# Mutating a minibinder against a Streptomyces zinc finger protein

The target is a zinc finger domain-containing protein from Streptomyces.

Target sequence: MTSRAQLRLPQIEMRCSWCQASPGDPCTNQRGNRARRTDTHTARRDLWVIATTACPDCQAPAGTGCSAANGLPLTGVHPQREKSAADEHARAVEESSRNVQGRAERPR

Starting minibinder: NNRRVRRLIQQAHNFMRRNYGNPARIYLGLLRIFFHAAATASLAIQIDIYEEALEALRRARRDADDDSEEGRRLIRRIRRQIRRLRRRLRRQQQ

Predicted structure:
């Protein structure tokens, strides 16, 4: 089951390597006493993007980080990879809505 | 070279993960690793390494909510180094 926070911020499924938030929990500030409810640390987002899709720019496969043309590893991801992951998520959310609708109509 | 530089940059990313919650240590360690990586690279590669260091520091500052003067000074220092390297590269190519 996907929570509303996961529908908006799918990277919440990943453990955050920056603040150590567990899967499903929001990122926190450095002290741990304030939740980030509208975004996450960039490291958490980047990990999710990398896990979700291959990069159309540098052809890194899913699970492998982006590299520049000269082979230098990027700190983040190419913008086109970020867009591709976002588009993939949007399609998965729409397919999940159709599947939930179909399941709700089937008798048990 | 390119392989050695890749390993050093991966080391910098691993260092960041190990030392989260300690921004001062992250900034000093990243600089040290990136400067080490640049020391034997060509001018064009050195510029690329410093550009990557700059991006890593911007992301670390954002994630740490760091608005310190120390962080700003570090960013300015790296930008100055990039400008010096670019001037040297232009002279080489003339």
């Amino acid at each position: 089951m996907t929570s509303r926070a996961q529908l908006r911020l799918p990277q919440i499924e990943m453990r955050c390597s920056w603040c150590q938030a567990s899967p499903g929990d929001p990122c926190t500030n450095q002290r741990g006493n304030r939740a980030r409810r509208t975004d996450t640390h960039t490291a958490r987002r980047d990990l999710w993007v990398i896990a979700t899709t291959a990069c159309p720019d540098c052809q890194a496969p899913a699970g492998t980080g982006c590299s520049a043309a000269n082979g230098l590893p990027l700190t983040g991801v190419h913008p086109q990879r970020e867009k591709s992951a976002a588009d993939e998520h949007a399609r998965a959310v729409e397919e999940s809505s159709r599947n939930v609708q179909g399941r709700a109509e089937r008798p048990r | 070279n390119n392989r050695r530089v890749r390993r050093l940059i991966q080391q910098a990313h691993n260092f960041m993960r190990r030392n989260y919650g300690n921004p001062a240590r992250i900034y000093l360690g990243l600089l040290r690793i990136f400067f080490h990586a640049a020391a034997t690279a060509s001018l064009a590669i050195q510029i690329d390494i410093y550009e990557e260091a700059l991006e890593a520091l911007r992301r670390a500052r954002r994630d740490a909510d760091d608005d310190s003067e120390e962080g700003r000074r570090l960013i300015r220092r790296i930008r100055r180094q990039i400008r010096r390297l670019r001037r040297r590269l232009r002279r080489q190519q003339q």

The structures and changes in binding described here are all computed, not measured.

## Helix 3 and its surroundings

The first candidate carries Y20P, D48S and D63Q, and computed binding falls sharply against its parent, the starting design. In that parent, Y20 on helix 1 rests against target W18 and C19, while D48 on helix 3 hydrogen-bonds to target N70. Further along, binder D63 nestles among target W18, H41 and T42, hydrogen-bonding to the latter two. The mutant cannot be placed reliably. Proline removes an aromatic ring and may distort the helix, but any of the mutations could be responsible.

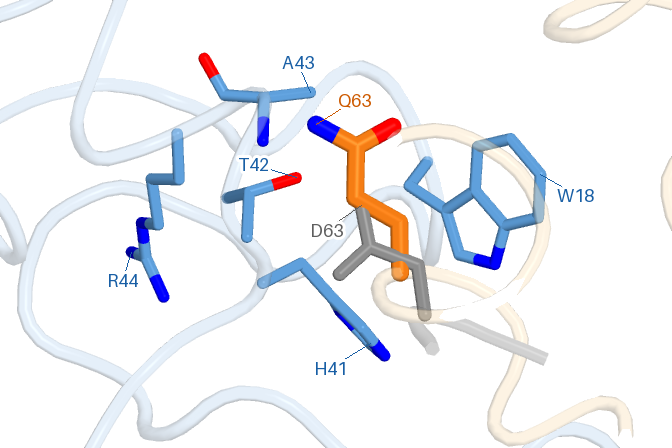
D63Q overlaid on the parent's pose near target W18, H41 and T42, with the old side chain gray, the new one orange and target residues blue. Dashes in these pictures mark polar contacts in a single prediction; only those that persist from model to model count as bonds in the text.

V5A, R17Q and D63T together are predicted to destabilize the complex severely. On helix 1, the parent's V5 touches target L72 and its R17 touches target S17. Alanine offers less hydrophobic surface, and the branched threonine may fit poorly where aspartate bonded to target T42, though no dependable structure emerges to check this.

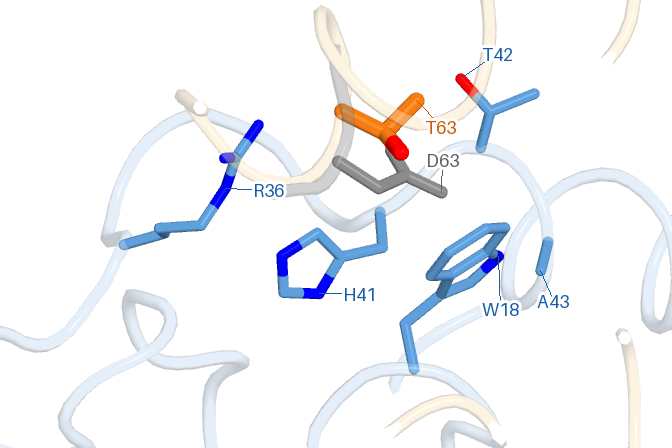
D63T beside target W18, H41 and T42.

With A64L alone, predicted affinity decreases. This alanine at the end of helix 3 only grazes target W18 and Q30. The leucine variant has no well-defined binding mode, so I suspect there is less room here than the light contact suggests.

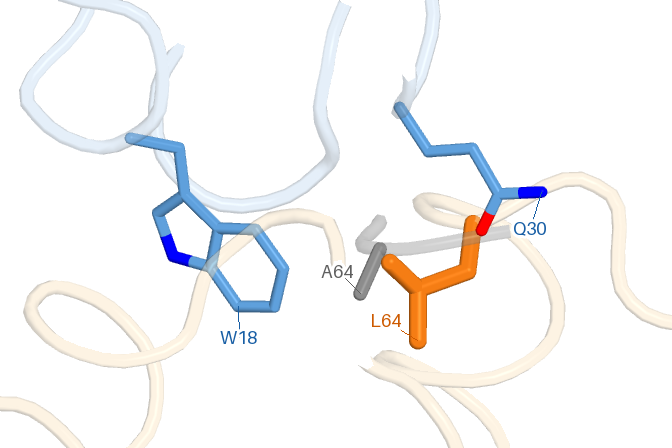
A64L with target W18 and Q30.

The candidate with E52Y and A56K, both in helix 3, is far less likely to bind, by the model. The parent's E52 lies against target L74 and hydrogen-bonds to the backbone and side chain of target T75, which binder A56 just brushes. The mutant's placement is uncertain, but a ring and a long lysine could well crowd that threonine.

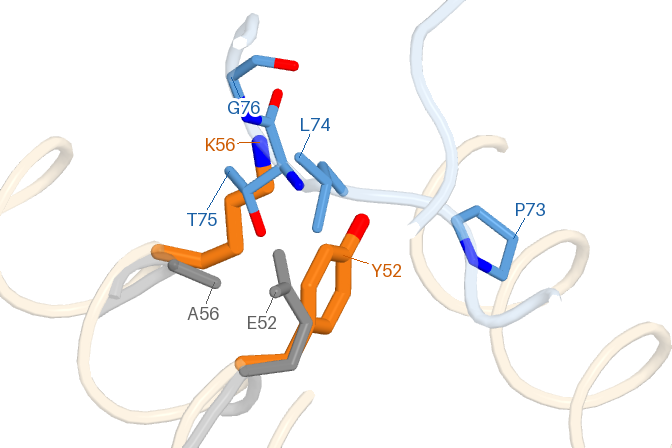
E52Y and A56K overlaid on the parent's pose near target L74 and T75.

Combining H13T, R59L and R62S sends computed binding far down. In the parent, H13 and R59 both touch target T75, R59 forms a salt bridge with target D46, and R62 leans on target T42. No convincing complex is found. Leucine cannot keep the salt bridge, a plausible cost, although the other two side chains shorten at the same time.

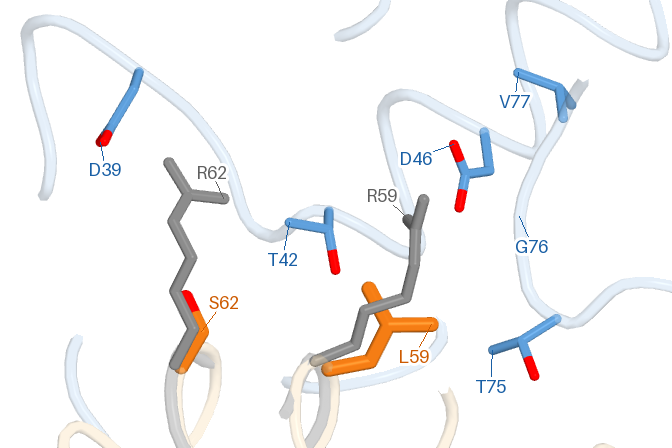
R59L and R62S overlaid on the parent's pose near target T42, D46 and T75.

D65R, in the loop after helix 3, underperforms in silico. The aspartate pairs with target R36, so the mutation would bring two positive charges together. Losing that attraction is the simplest reading, though the new arginine's position is unresolved.

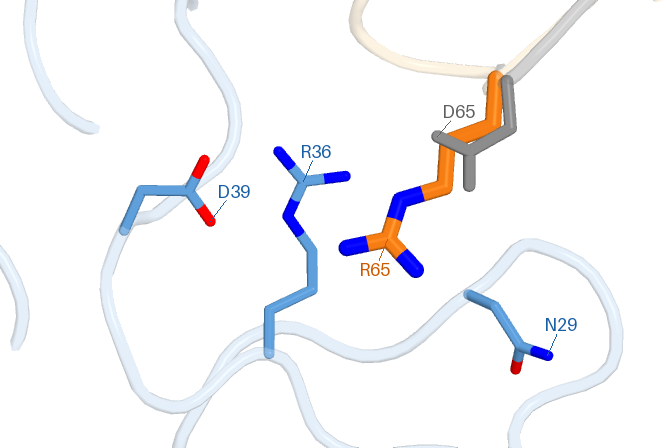
D65R overlaid on the parent's pose near target N29, R36 and D39.

Next come E52F, A56G and D63S, and predicted affinity drops steeply. Phenylalanine cannot reproduce the glutamate's side-chain hydrogen bonds to target T75, glycine tends to loosen a helix, and serine may be too short to reach target T42. Both polar attachments of helix 3 could therefore suffer, and the model settles on no clear arrangement.

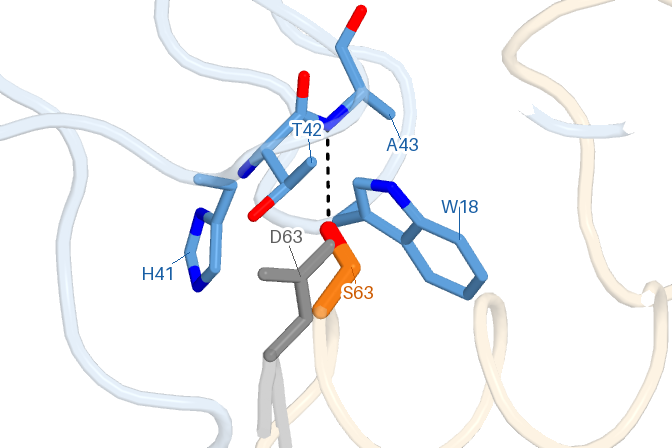
D63S beside target W18, H41 and T42.

D63P by itself is predicted to destabilize the complex greatly, leaving no trustworthy docking geometry. Here position 63 is isolated. Proline has no carboxylate to offer target T42, and it probably disturbs the helical backbone that bonds to target H41.

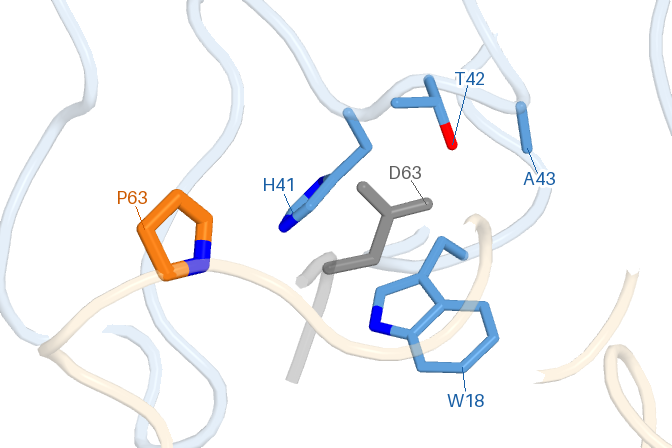
D63P overlaid on the parent's pose near target W18, H41 and T42.

Pairing D63N with E70F makes binding much less likely, by the model. Binder E70, on helix 4, has no persistent target contact, and asparagine nearly matches aspartate in shape, yet the candidate finds no reliable fit. This suggests that the site around target T42 needs the carboxylate itself, although an effect of F70 on the binder's fold cannot be excluded.

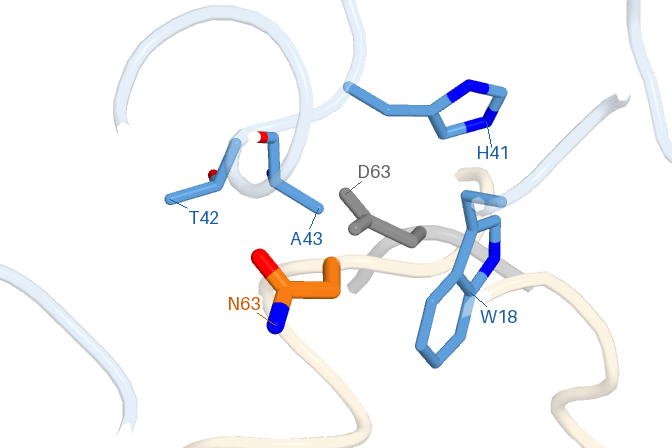
D63N beside target W18, H41 and T42.

## Helices 1 and 2 and their connecting loop

With G21T in the loop and F34Y in helix 2, computed binding goes up. Binder residue 21 keeps its backbone hydrogen bond to target Q30. F34 had no lasting contact, whereas Y34, with its added hydroxyl, hydrogen-bonds to target T75. That bond is an attractive explanation, but the mutations are not tested separately. Both pass into the new parent.

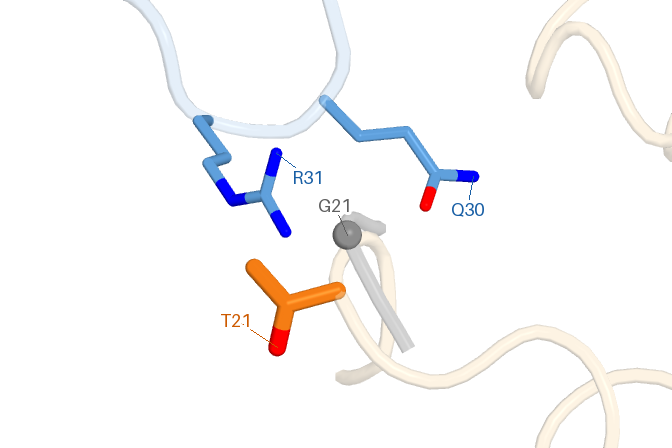
G21T near target Q30 and R31, with the old binder overlaid on the new pose.

R17E, on helix 1, lowers predicted affinity and is not kept. The arginine only skims target S17 and W18, and the glutamate actually sits more closely against S17. These contacts do not explain the loss.

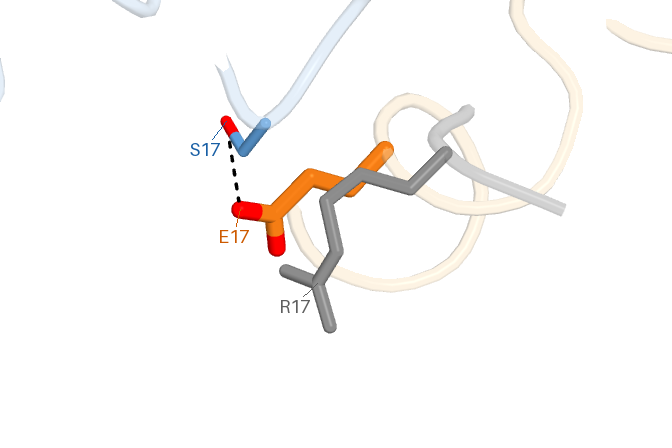
R17E near target S17, with the old binder overlaid on the new pose.

A12V, also on helix 1, outperforms the parent in silico by a wide margin. Neither side chain makes steady contact with the target, but the binder shifts its pose. Its A24 and Y27 now meet target W18, and Y27 also reaches target T75, while its R6 and R62 let go of target P73 and T42, respectively. The larger valine may alter how the binder's helices fit together, presenting helix 2 more favorably. This candidate becomes the parent.

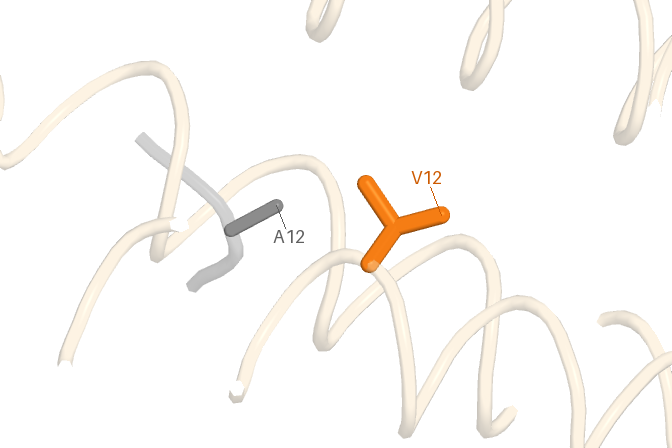
A12V, with the old binder overlaid on the new pose and no target residue close enough to draw.

## Around the target loop from N70 to T75

R18N with I45T leaves computed binding essentially unchanged. Binder position 18 stays off the interface. On helix 3, T45 turns a glancing contact with target N70 into a hydrogen bond, while binder Y20 loses its contact with target W18. The gain and loss may offset each other, or both may be minor. The parent stays.

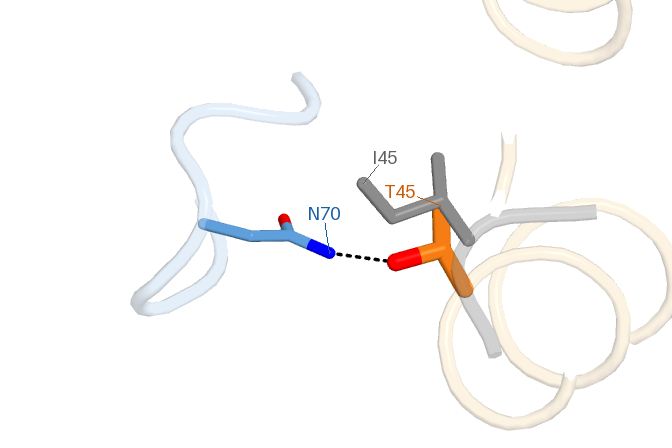
I45T with target N70.

The combination of R17E, R18N and E52Q performs on a par with the parent in silico and is not retained. Binder positions 17 and 18 have no steady target contact in this pose, which may be why R17E is now tolerated. Q52 preserves the glutamate's contact with target L74 and its hydrogen bonds to target T75, suggesting that the charge is dispensable. Target T42 gains a hydrogen bond from binder Y27 and loses contact with binder R59.

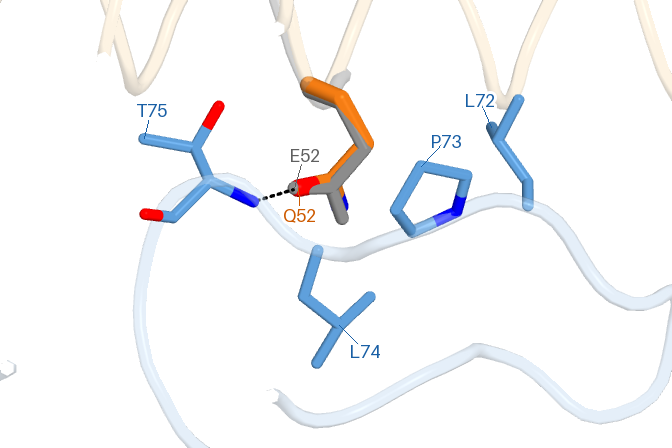
E52Q beside target L72, P73, L74 and T75.

Taken alone, I45T makes no appreciable difference to predicted affinity, so the parent stands. The threonine again hydrogen-bonds to target N70. Such a bond may do little more than replace those both partners would make with water.

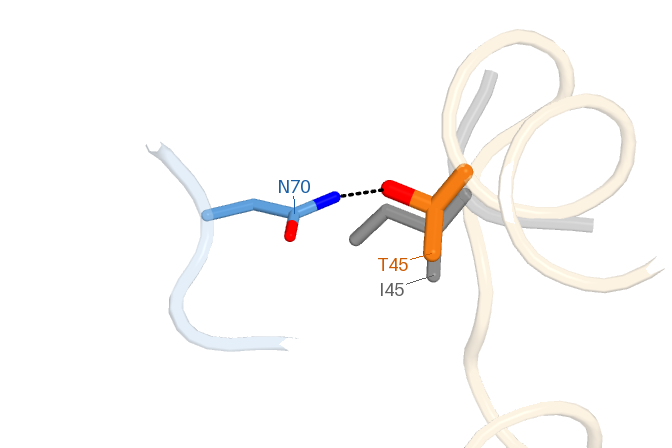
I45T next to target N70.

When T21G, I45T and E52Q come together, predicted affinity increases. Restoring glycine gives up the hydrogen bond to target Q30, T45 bonds to target N70, and Q52 holds on to target L74 and T75. Binder R25 gains a hydrogen bond to the backbone of target S17, and target T42 again exchanges its contact with binder R59 for a bond to Y27. Since the other two mutations brought no gain in earlier candidates, glycine may help by relaxing the loop, but only the combination is shown to work in the model. All three are carried forward.

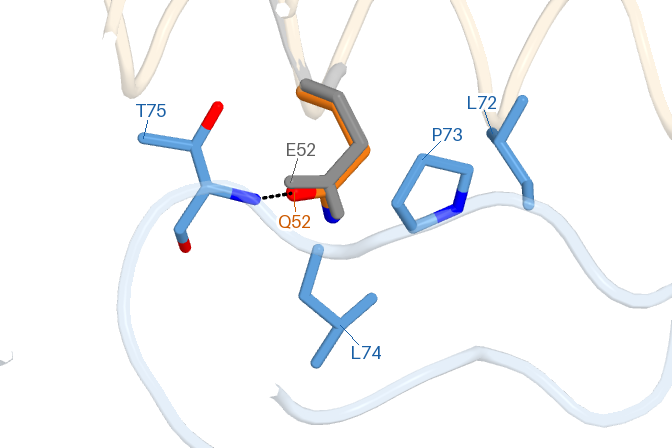
E52Q with target L72, P73, L74 and T75.

## Helices 2 and 3 opposite target S17, W18 and T75

R59T and A60V, neighbors on helix 3, bring computed binding sharply down, and the complex is no longer well defined. Threonine cannot replace the arginine's salt bridge with target D46, and valine adds a branch where alanine already sits against target W18. Either could account for the loss.

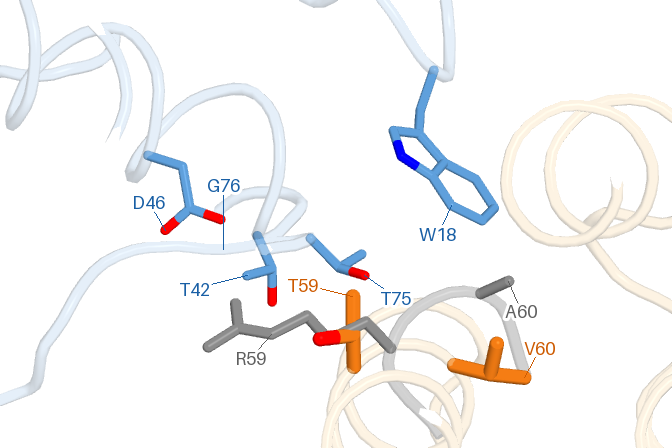
R59T and A60V near target W18, T42 and D46.

I26L on helix 2 is about as likely to bind as the parent, by the model, and is not adopted. Both isomers make only faint contact with target S17. Elsewhere, binder Y34 loses touch with target L72 and binder T45 loses its bond to target N70, consistent with that bond contributing little.

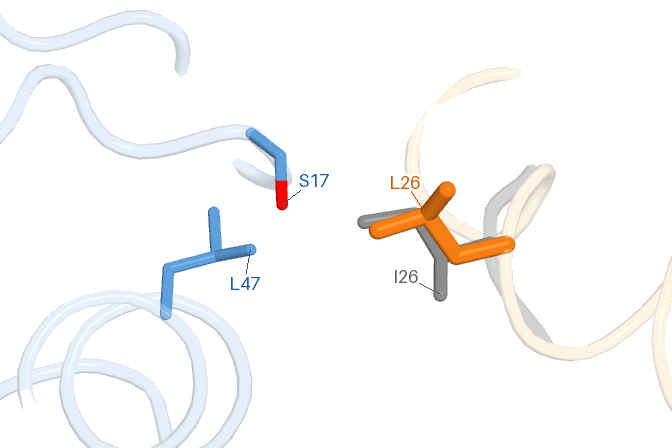
I26L with target S17 and L47.

E55F plus A56S, on helix 3, is predicted neither to stabilize nor to destabilize the complex. Phenylalanine lies against target T75 as glutamate did, and serine hydrogen-bonds to that threonine where alanine simply touched it. Serine is presumably small enough to fit, but the extra bond brings no evident benefit, and the parent is kept.

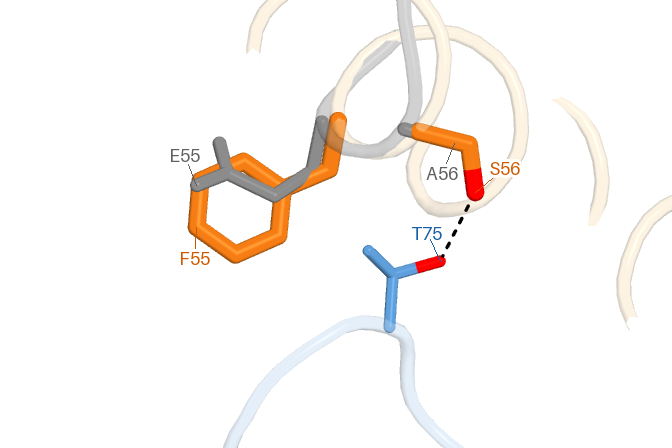
E55F and A56S beside target T75.

## The whole interface

The best design carries A12V, F34Y, I45T and E52Q, with glycine restored at position 21. Its predicted binding is far stronger than that of the starting design, and its interface is modelled with confidence.

Final sequence: NNRRVRRLIQQVHNFMRRNYGNPARIYLGLLRIYFHAAATASLATQIDIYEQALEALRRARRDADDDSEEGRRLIRRIRRQIRRLRRRLRRQQQ

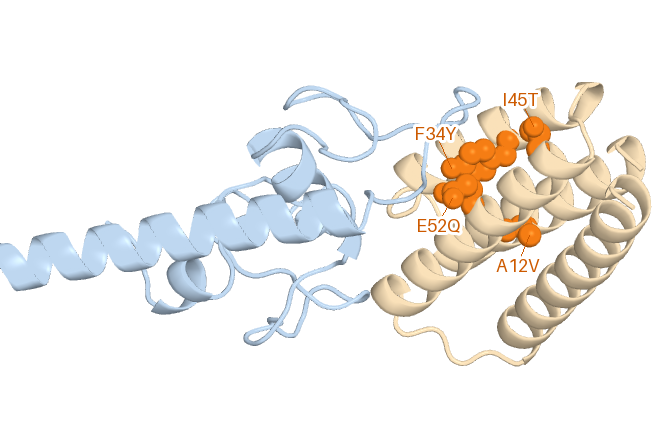
The final complex, with the target pale blue, the binder pale orange and side chains that differ from the start as orange spheres.

The predictions favor a binder that surrounds target W18 while gripping the target loop from L72 to T75. The tryptophan is met by the binder's aromatic Y20 and Y27 and its compact P23, A24, A60 and A64. Along the loop, the binder supplies hydrophobic L30, I33 and I49, a hydrogen-bonding tyrosine at 34, glutamine or glutamate at 52, and alanine or serine at 56. Away from direct contact, valine is favored over alanine at binder position 12.

The favored polar anchors are binder D63 against target H41, T42 and A43, binder R59 opposite target D46, and binder D65 opposite target R36. Every candidate that replaces one of these loses predicted affinity, though often with other mutations present. The predictions also argue against proline in the contacting helices and against bulky residues at binder positions 56, 60 and 64, with only position 64 tested alone for bulk. An added hydrogen bond, as at binder position 45, does not by itself guarantee better computed binding.